# Mutating a minibinder against a DUF4283 domain-containing protein

The target is a DUF4283 domain-containing protein from Triticinae.

Target sequence: MKWSAVGKAFSPRPFNKTVLEKTMQRAWGLHHEARFRDMGDNIFAVHFGSEGDWRHAMSNGPWQFDFNVLVLKEYDSNVRPSEMIFDKVDVWVRVTDLPPGKRTESFGRALGNWLGEVIKVDVDKDGMARGNQLRVRARISIFEPLVRVFFLKATQEENNRT

Starting binder: HPGRLARVLQLFVASLTAEAGGALEARLDVDEEAHTSEYVLRIDPDKLGAQAEDPNDIFEALAKIKARALRRLREELRRR

A model of the two together, with the target as the first chain:
Amino acid sequence: MKWSAVGKAFSPRPFNKTVLEKTMQRAWGLHHEARFRDMGDNIFAVHFGSEGDWRHAMSNGPWQFDFNVLVLKEYDSNVRPSEMIFDKVDVWVRVTDLPPGKRTESFGRALGNWLGEVIKVDVDKDGMARGNQLRVRARISIFEPLVRVFFLKATQEENNRT
Amino acid sequence: HPGRLARVLQLFVASLTAEAGGALEARLDVDEEAHTSEYVLRIDPDKLGAQAEDPNDIFEALAKIKARALRRLREELRRR
């Protein structure tokens, strides 16, 4: 399938397809309208109108909808919806307050390997961070306690306004 | 129950913080306007007592800290 993704909303409630479409088209800043298909169990397919829109959505997650994480991955039409597994999430990790000599590709790869799978380290051609912080794209298990803790902490802060 | 899970994970964060001795801090930065989020880590290699030349030694030390924190968490849950 061309310029397609499959996604899951990690919510205890079913998503509203019309609201999801409107919200995410705005959030992604799409140049072309995307078409959504509800696949049940809070899973959806999305067909982007361009490669640029598709690449942006796939590379810049994790996204959120209705205060819940929205995980996107490549659509494999050979996998039944009931067999689709969303046990990994691609995240950006930004490392702050590193000494300049540690803002390297090797440090970023070691971090990514500690978290899960390294997708990329955001470094220039000399292998150094582009600014004062090192950014790593990693694929991490959603069941990893570190990931679960941060997810729950953000939700609790919103609920603790009273 | 979701509330019980949240408490278990809060105990894990406390255990990790205690074992890390300030070498690791983490938060989730949420951008509500962009509908995205990013993890932010502060890692202080000098507080790990490891030589800072090899990043794998740093993260190996963090892996040991995580394992110790998980053991502490299991012991705390057993006492309850």

All structures and binding outcomes here are computed predictions, with no experimental measurement behind them.

## Design 1: arginine 4 to phenylalanine, phenylalanine 12 to tyrosine

What do these two mutations in the binder's first helix do?

Result: The design is predicted to bind more tightly and becomes the current lead. Arg4 had no stable partner, whereas Phe4 meets the target's hydrophobic Leu146 and Phe150. Position 12 loses target Pro145, and the binder shifts, bringing its Leu5 against target Phe10, Val69 and Ile142. The new nonpolar packing may help, but neither mutation can be credited alone.

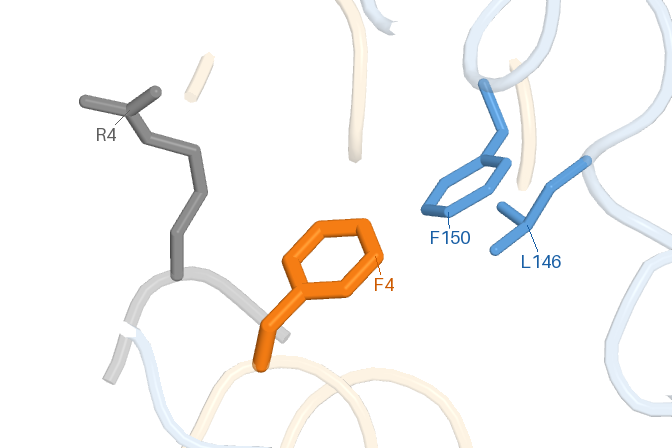
Arginine 4 (gray) to phenylalanine (orange) beside target Leu146 and Phe150 (blue), with the old binder laid onto the new pose. Throughout, dashed lines are the polar contacts of just the one model drawn; some don't hold up in repeat predictions, and the text doesn't count them.

## Design 2: phenylalanine 59 to glutamine

What if an aromatic residue in the binder's third helix turns polar?

Result: Predicted binding is about the same, and the lead stays. Phe59 lay against target Phe107, Ala110, Leu111 and Trp114, while Gln59 only grazes Ala110. Binder Ile43 picks up target Leu111, so repacking may offset the loss.

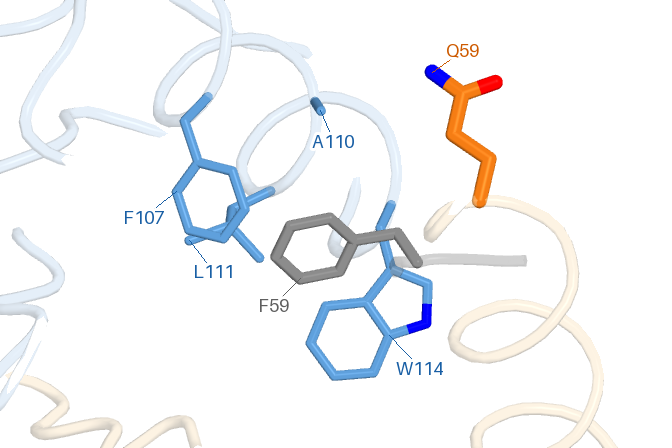
Phenylalanine 59 to glutamine, with target Phe107, Ala110, Leu111 and Trp114.

## Design 3: glycine 3 to aspartate

How does an acidic side chain fare in the binder's opening loop?

Result: The predicted effect is negative. Gly3 made a backbone hydrogen bond with target Phe67, but Asp3 finds no lasting contact. The binder shifts and its Leu5 loses its hydrophobic partners. Glycine may permit a backbone shape that aspartate disfavors.

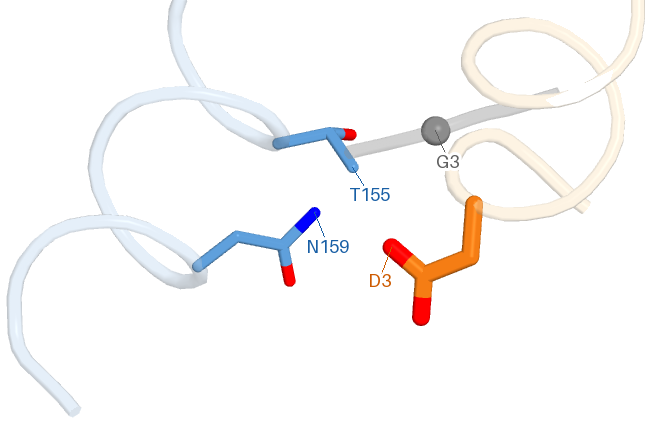
Glycine 3 to aspartate, overlaid near target Thr155 and Asn159.

## Design 4: histidine 1 to tyrosine, leucine 16 to arginine

What follows from a new terminal ring and a charge in the first helix?

Result: The modelled interface deteriorates sharply. Position 1 still only brushes target Phe67. In a shifted pose, Arg16 keeps leucine's contact with target Trp114 and hydrogen-bonds to the Leu115 backbone, but sits near target Arg148. Repulsion between the arginines is a plausible contributor.

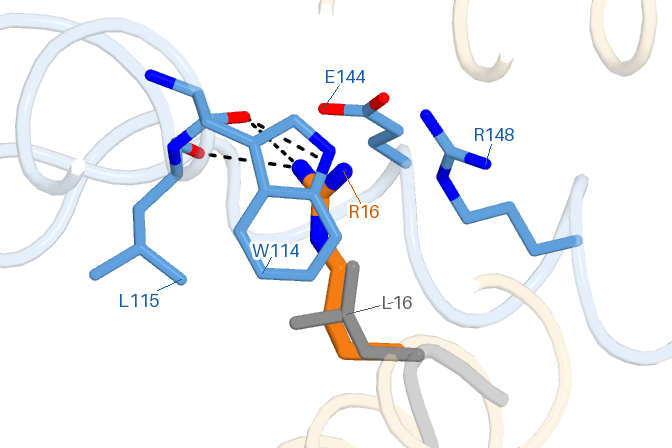
Leucine 16 to arginine, overlaid near target Trp114, Leu115, Glu144 and Arg148.

## Design 5: phenylalanine 59 to isoleucine, lysine 66 to tyrosine

What happens when the third helix loses one ring and gains another?

Result: This design is predicted to bind more weakly. Ile59 retains target Ala110, Leu111 and Trp114 but misses Phe107. Tyr66 rests against target Trp114 and Leu146, without lysine's hydrogen bond to the Trp114 backbone. The binder also moves and its Leu5 loses its packing, so several losses could contribute.

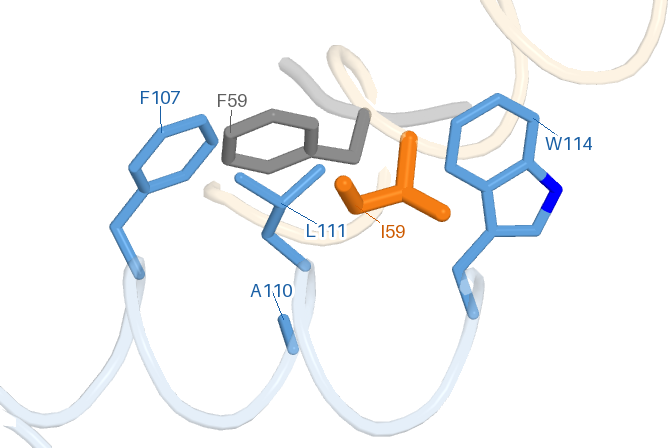
Phenylalanine 59 to isoleucine, with target Phe107, Ala110, Leu111 and Trp114.

## Design 6: valine 40 to aspartate, lysine 66 to arginine

How does an acid on the binder's second strand combine with a different base at 66?

Result: The predicted effect is strongly negative. Asp40 replaces valine's packing against target Arg94 with a salt bridge, and Arg66 preserves lysine's contacts with target Trp114. These local contacts do not explain the drop, though the pose changes and binder Leu16 leaves that tryptophan.

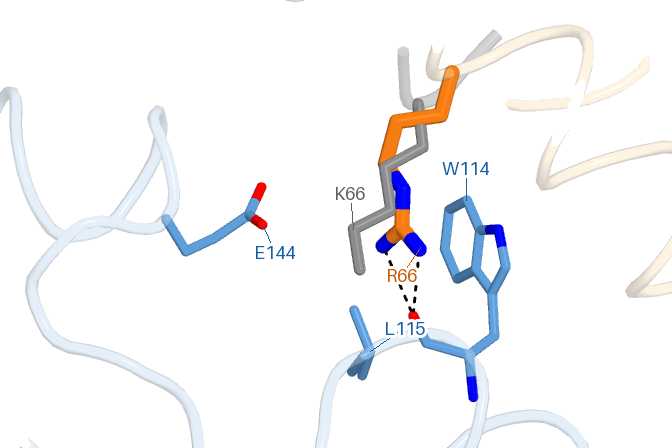
Lysine 66 to arginine, with target Trp114, Leu115 and Glu144.

## Design 7: valine 30 to histidine, aspartate 31 to leucine

Do these neighbors on the binder's first strand affect the interface?

Result: The predicted effect is neutral. Position 30 skims target Gln64 either way, and position 31 has no regular partner, which probably leaves their chemistry little to act on.

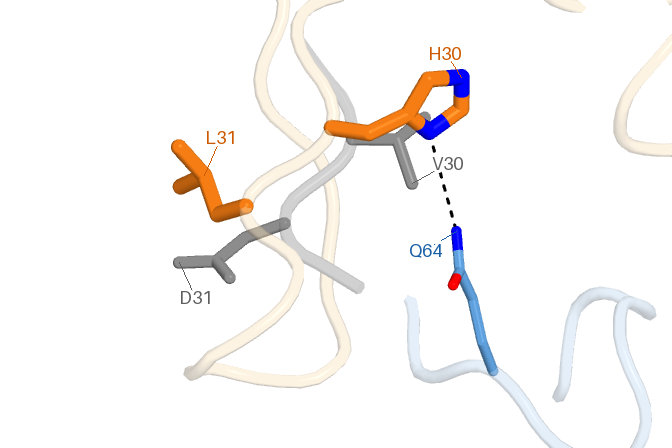
Valine 30 to histidine and aspartate 31 to leucine, with target Gln64.

## Design 8: proline 55 to phenylalanine, phenylalanine 59 to aspartate

What if a binder loop gains a ring while position 59 becomes acidic?

Result: The modelled interface deteriorates. Pro55 touched target Ser106 and Phe107, but Phe55 holds neither. Asp59 keeps only a glancing contact with target Ala110. A charge is costly to bury, so it may suit this hydrophobic patch less than glutamine does, although the loop mutation could also be responsible.

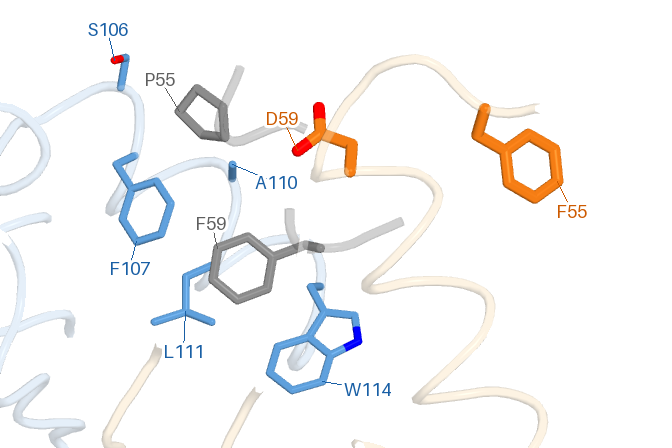
Proline 55 to phenylalanine and phenylalanine 59 to aspartate, with target Ser106, Phe107, Ala110, Leu111 and Trp114.

## Design 9: aspartate 31 to histidine, leucine 62 to glycine

What comes of removing a third-helix side chain while changing position 31?

Result: Predicted binding is essentially unchanged. Position 31 remains unengaged. Leu62 packed against target Trp114 and hydrogen-bonded to it through its backbone, whereas Gly62 scarcely reaches target Asn113 and Trp114. New contacts from binder Phe4 and Tyr12 may compensate.

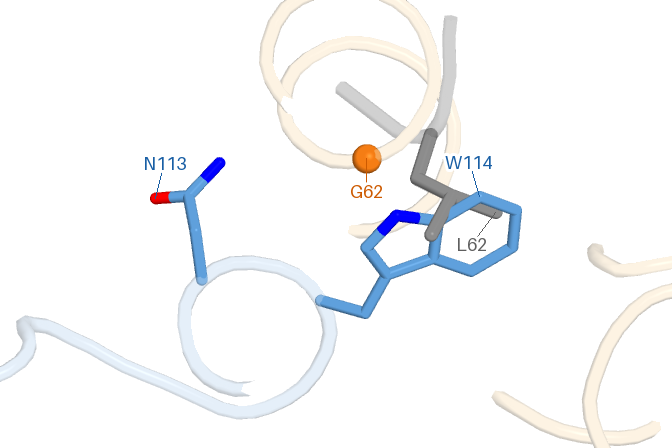
Leucine 62 to glycine, overlaid near target Asn113 and Trp114.

## Design 10: proline 45 to phenylalanine

How does an aromatic ring fare in the binder's second helix?

Result: The design is predicted to bind much more tightly and becomes the current lead. Pro45 touched only target Lys102, while Phe45 also reaches Leu98, Pro99 and Phe107. The larger ring probably buries nonpolar surface beyond proline's reach, outweighing the contacts lost by binder Leu41 and Pro55.

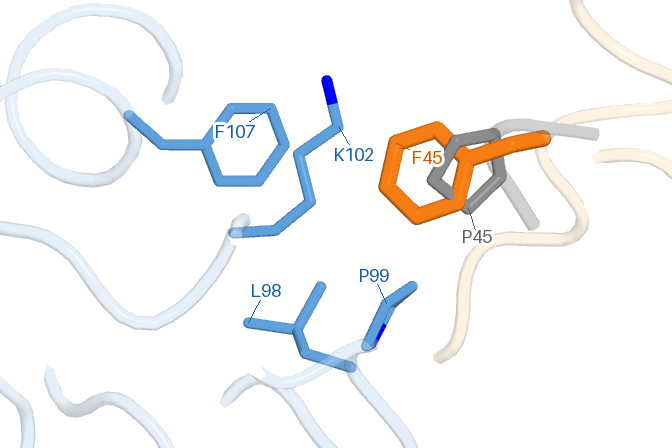
Proline 45 to phenylalanine, with target Leu98, Pro99, Lys102 and Phe107.

## Design 11: tyrosine 39 to isoleucine, leucine 70 to arginine

What do a branched strand residue and a charged helix residue do together?

Result: The modelled interface is about as good, so the lead stays. Ile39 preserves tyrosine's packing against target Val91 and Val93 and its backbone hydrogen bonds with Trp92 and Arg94, suggesting that a ring is optional here. Arg70 trades target Pro145 for a salt bridge with Glu144 and a hydrogen bond to the Ser141 backbone.

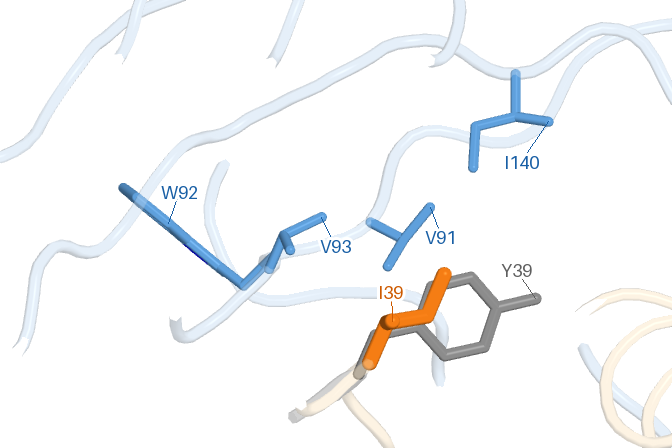
Tyrosine 39 to isoleucine, with target Val91, Trp92, Val93 and Ile140.

## Design 12: arginine 42 to lysine

Does it matter which positive side chain occupies this second-strand position?

Result: Predicted binding holds level. Both residues lie against target Asp97, and lysine adds a salt bridge to it. Such pairs often gain little because both charges must shed water, which may be the case here.

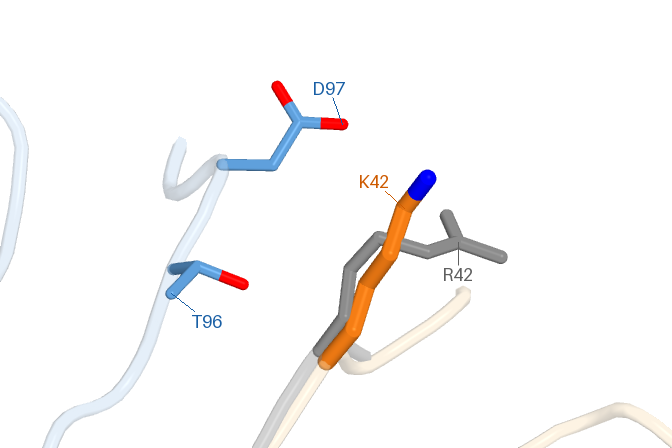
Arginine 42 to lysine, with target Thr96 and Asp97.

## Design 13: tyrosine 39 to asparagine, phenylalanine 59 to histidine

What if two binder aromatics become smaller and more polar?

Result: The design is predicted to bind far more weakly. Asn39 keeps the backbone hydrogen bonds and target Val93 but loses Val91, while His59 disengages from the target helix. Since isoleucine at 39 and glutamine at 59 were tolerated in earlier designs, the cost may come from polarity at 39 or from weakening both hydrophobic sites together.

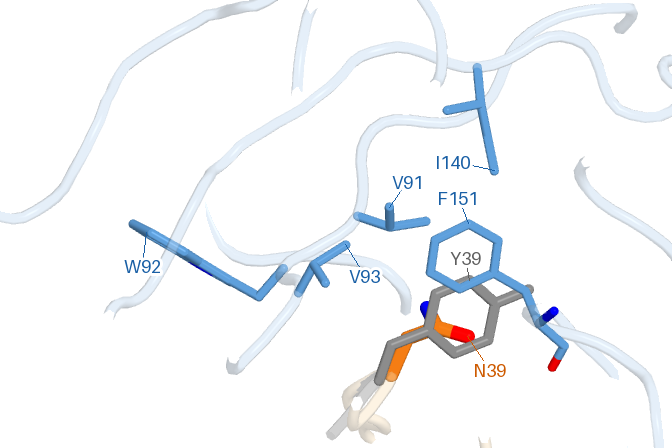
Tyrosine 39 to asparagine, with target Val91, Trp92, Val93, Ile140 and Phe151.

## Design 14: leucine 16 to lysine

What does a positive charge at this first-helix position do alone?

Result: The predicted effect is large and negative. Lys16 still touches target Trp114 and adds a hydrogen bond to its backbone, but the binder shifts and its Leu70 and Arg74 lose target Pro145. Together with the arginine in design 4, this suggests that the site prefers a nonpolar side chain to a positive one.

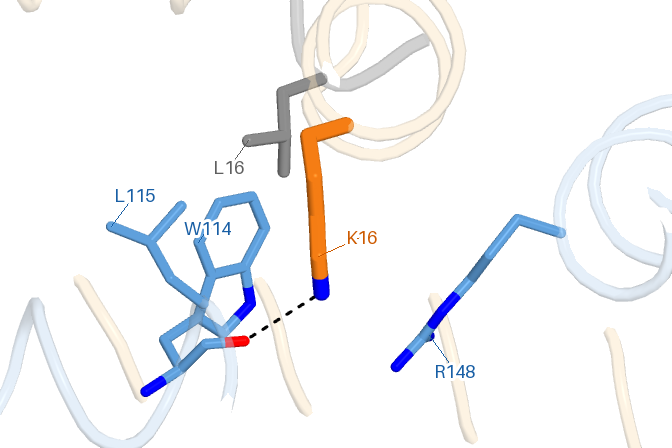
Leucine 16 to lysine, overlaid near target Trp114, Leu115 and Arg148.

## Design 15: phenylalanine 59 to tyrosine, leucine 73 to glutamate

How does the third helix respond to an added hydroxyl and an acid?

Result: The modelled interface deteriorates greatly. Tyr59 keeps target Ala110 and Trp114 but exchanges Phe107 and Leu111 for Asn113. Leu73 hardly met target Pro145, whereas Glu73 contacts Phe150 and forms a salt bridge with Lys153. Binder Lys66 and Arg74 each lose a hydrogen bond to the target backbone, which may matter, but neither mutation is isolated.

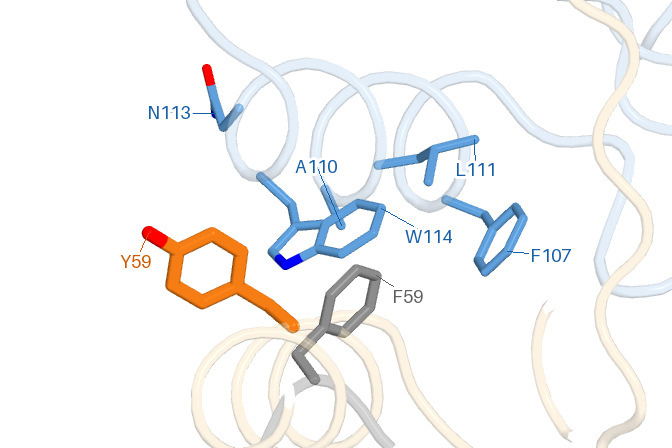
Phenylalanine 59 to tyrosine, with target Phe107, Ala110, Leu111, Asn113 and Trp114.

## Design 16: alanine 34 to threonine, arginine 42 to lysine

What happens when a loop mutation accompanies lysine at 42?

Result: There is no appreciable predicted effect. Thr34, like alanine, only brushes target Ala27 and Trp63. Lys42 again forms its salt bridge with target Asp97, with no evident benefit.

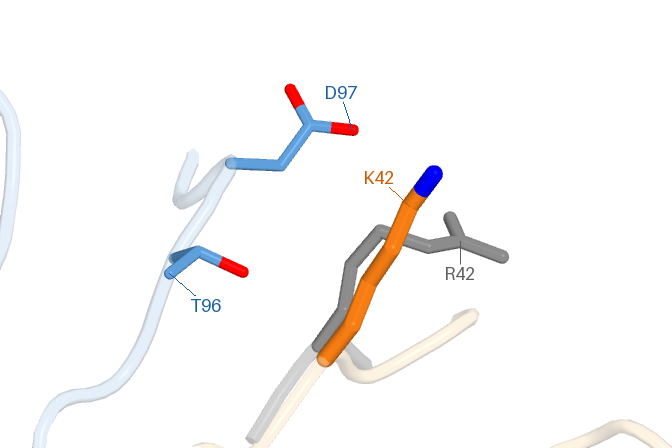
Arginine 42 to lysine, beside target Thr96 and Asp97.

## Design 17: arginine 78 to asparagine

Does removing a charge near the binder's end make a difference?

Result: The modelled interface is comparable to the lead's. Arg78 made only faint contact with target Val149 and Gln156, so little seems to be lost when the shorter Asn78 holds neither.

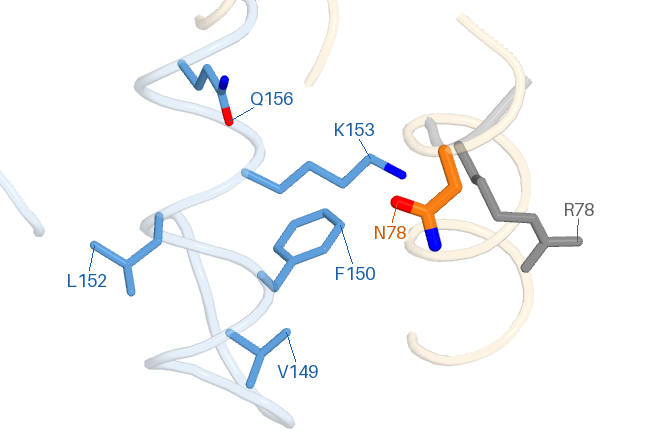
Arginine 78 to asparagine, with target Val149, Phe150, Leu152, Lys153 and Gln156.

## Design 18: leucine 24 to threonine, leucine 62 to tryptophan

What if one binder leucine shrinks while another grows?

Result: This design is predicted to bind much more weakly. Both leucines rested on target Trp114. Thr24, on the first strand, loses that contact, while Trp62 keeps the packing without the backbone hydrogen bond. Glycine at 62 was tolerated on an earlier lead, so losing Leu24 or adding tryptophan's bulk is a likelier cause than losing Leu62 itself.

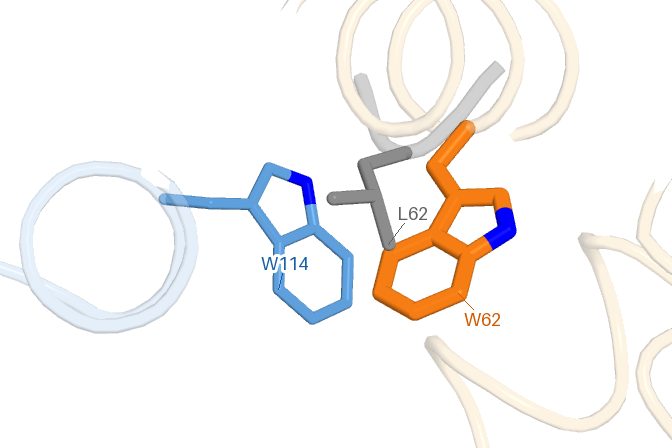
Leucine 62 to tryptophan, overlaid near target Trp114.

## What the predictions favor

The best overall is design 10, predicted to bind far more tightly than the start, with a confidently modelled interface. It carries arginine 4 to phenylalanine, phenylalanine 12 to tyrosine and proline 45 to phenylalanine.

Final binder: HPGFLARVLQLYVASLTAEAGGALEARLDVDEEAHTSEYVLRIDFDKLGAQAEDPNDIFEALAKIKARALRRLREELRRR

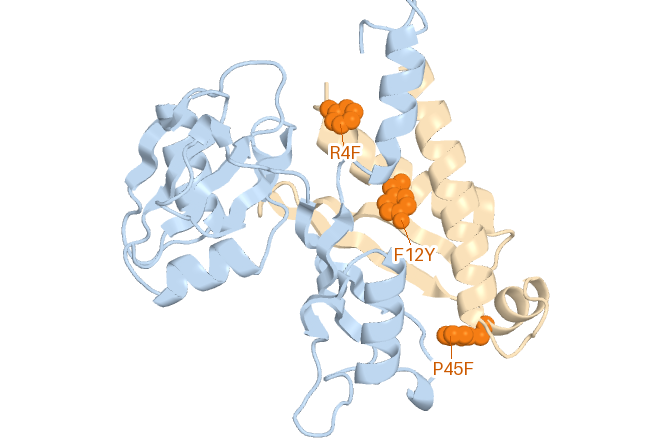
The final complex, with the target pale blue, the binder pale orange and the mutated side chains as orange spheres.

The predictions favor a binder whose second strand pairs with the target backbone: His35 and Ser37 with target Gln64 and Pro62, and Tyr39 and Leu41 with target Trp92, Arg94 and Thr96. Binder Glu38 adds salt bridges to target Arg94 and Arg135, and position 39 appears to suit a sizeable hydrophobic side chain.

Around that strand, they favor nonpolar packing. The clearest gain is phenylalanine at binder position 45, against target Leu98, Pro99, Lys102 and Phe107. Binder Leu5 covers target Phe10, Val69 and Ile142, while binder Leu16, Leu24, Phe59, Leu62 and Lys66 surround target Trp114. Phenylalanine is a safe choice at 59: glutamine is tolerated, but the other replacements, all tested alongside a second mutation, occur in designs predicted to bind more weakly.

The predictions argue against a positive charge at binder position 16, aspartate in place of Gly3, and thinning two hydrophobic contacts at once. Peripheral positions 30, 31, 34 and 78 accept the changes tried, and no design that adds a salt bridge improves the modelled interface.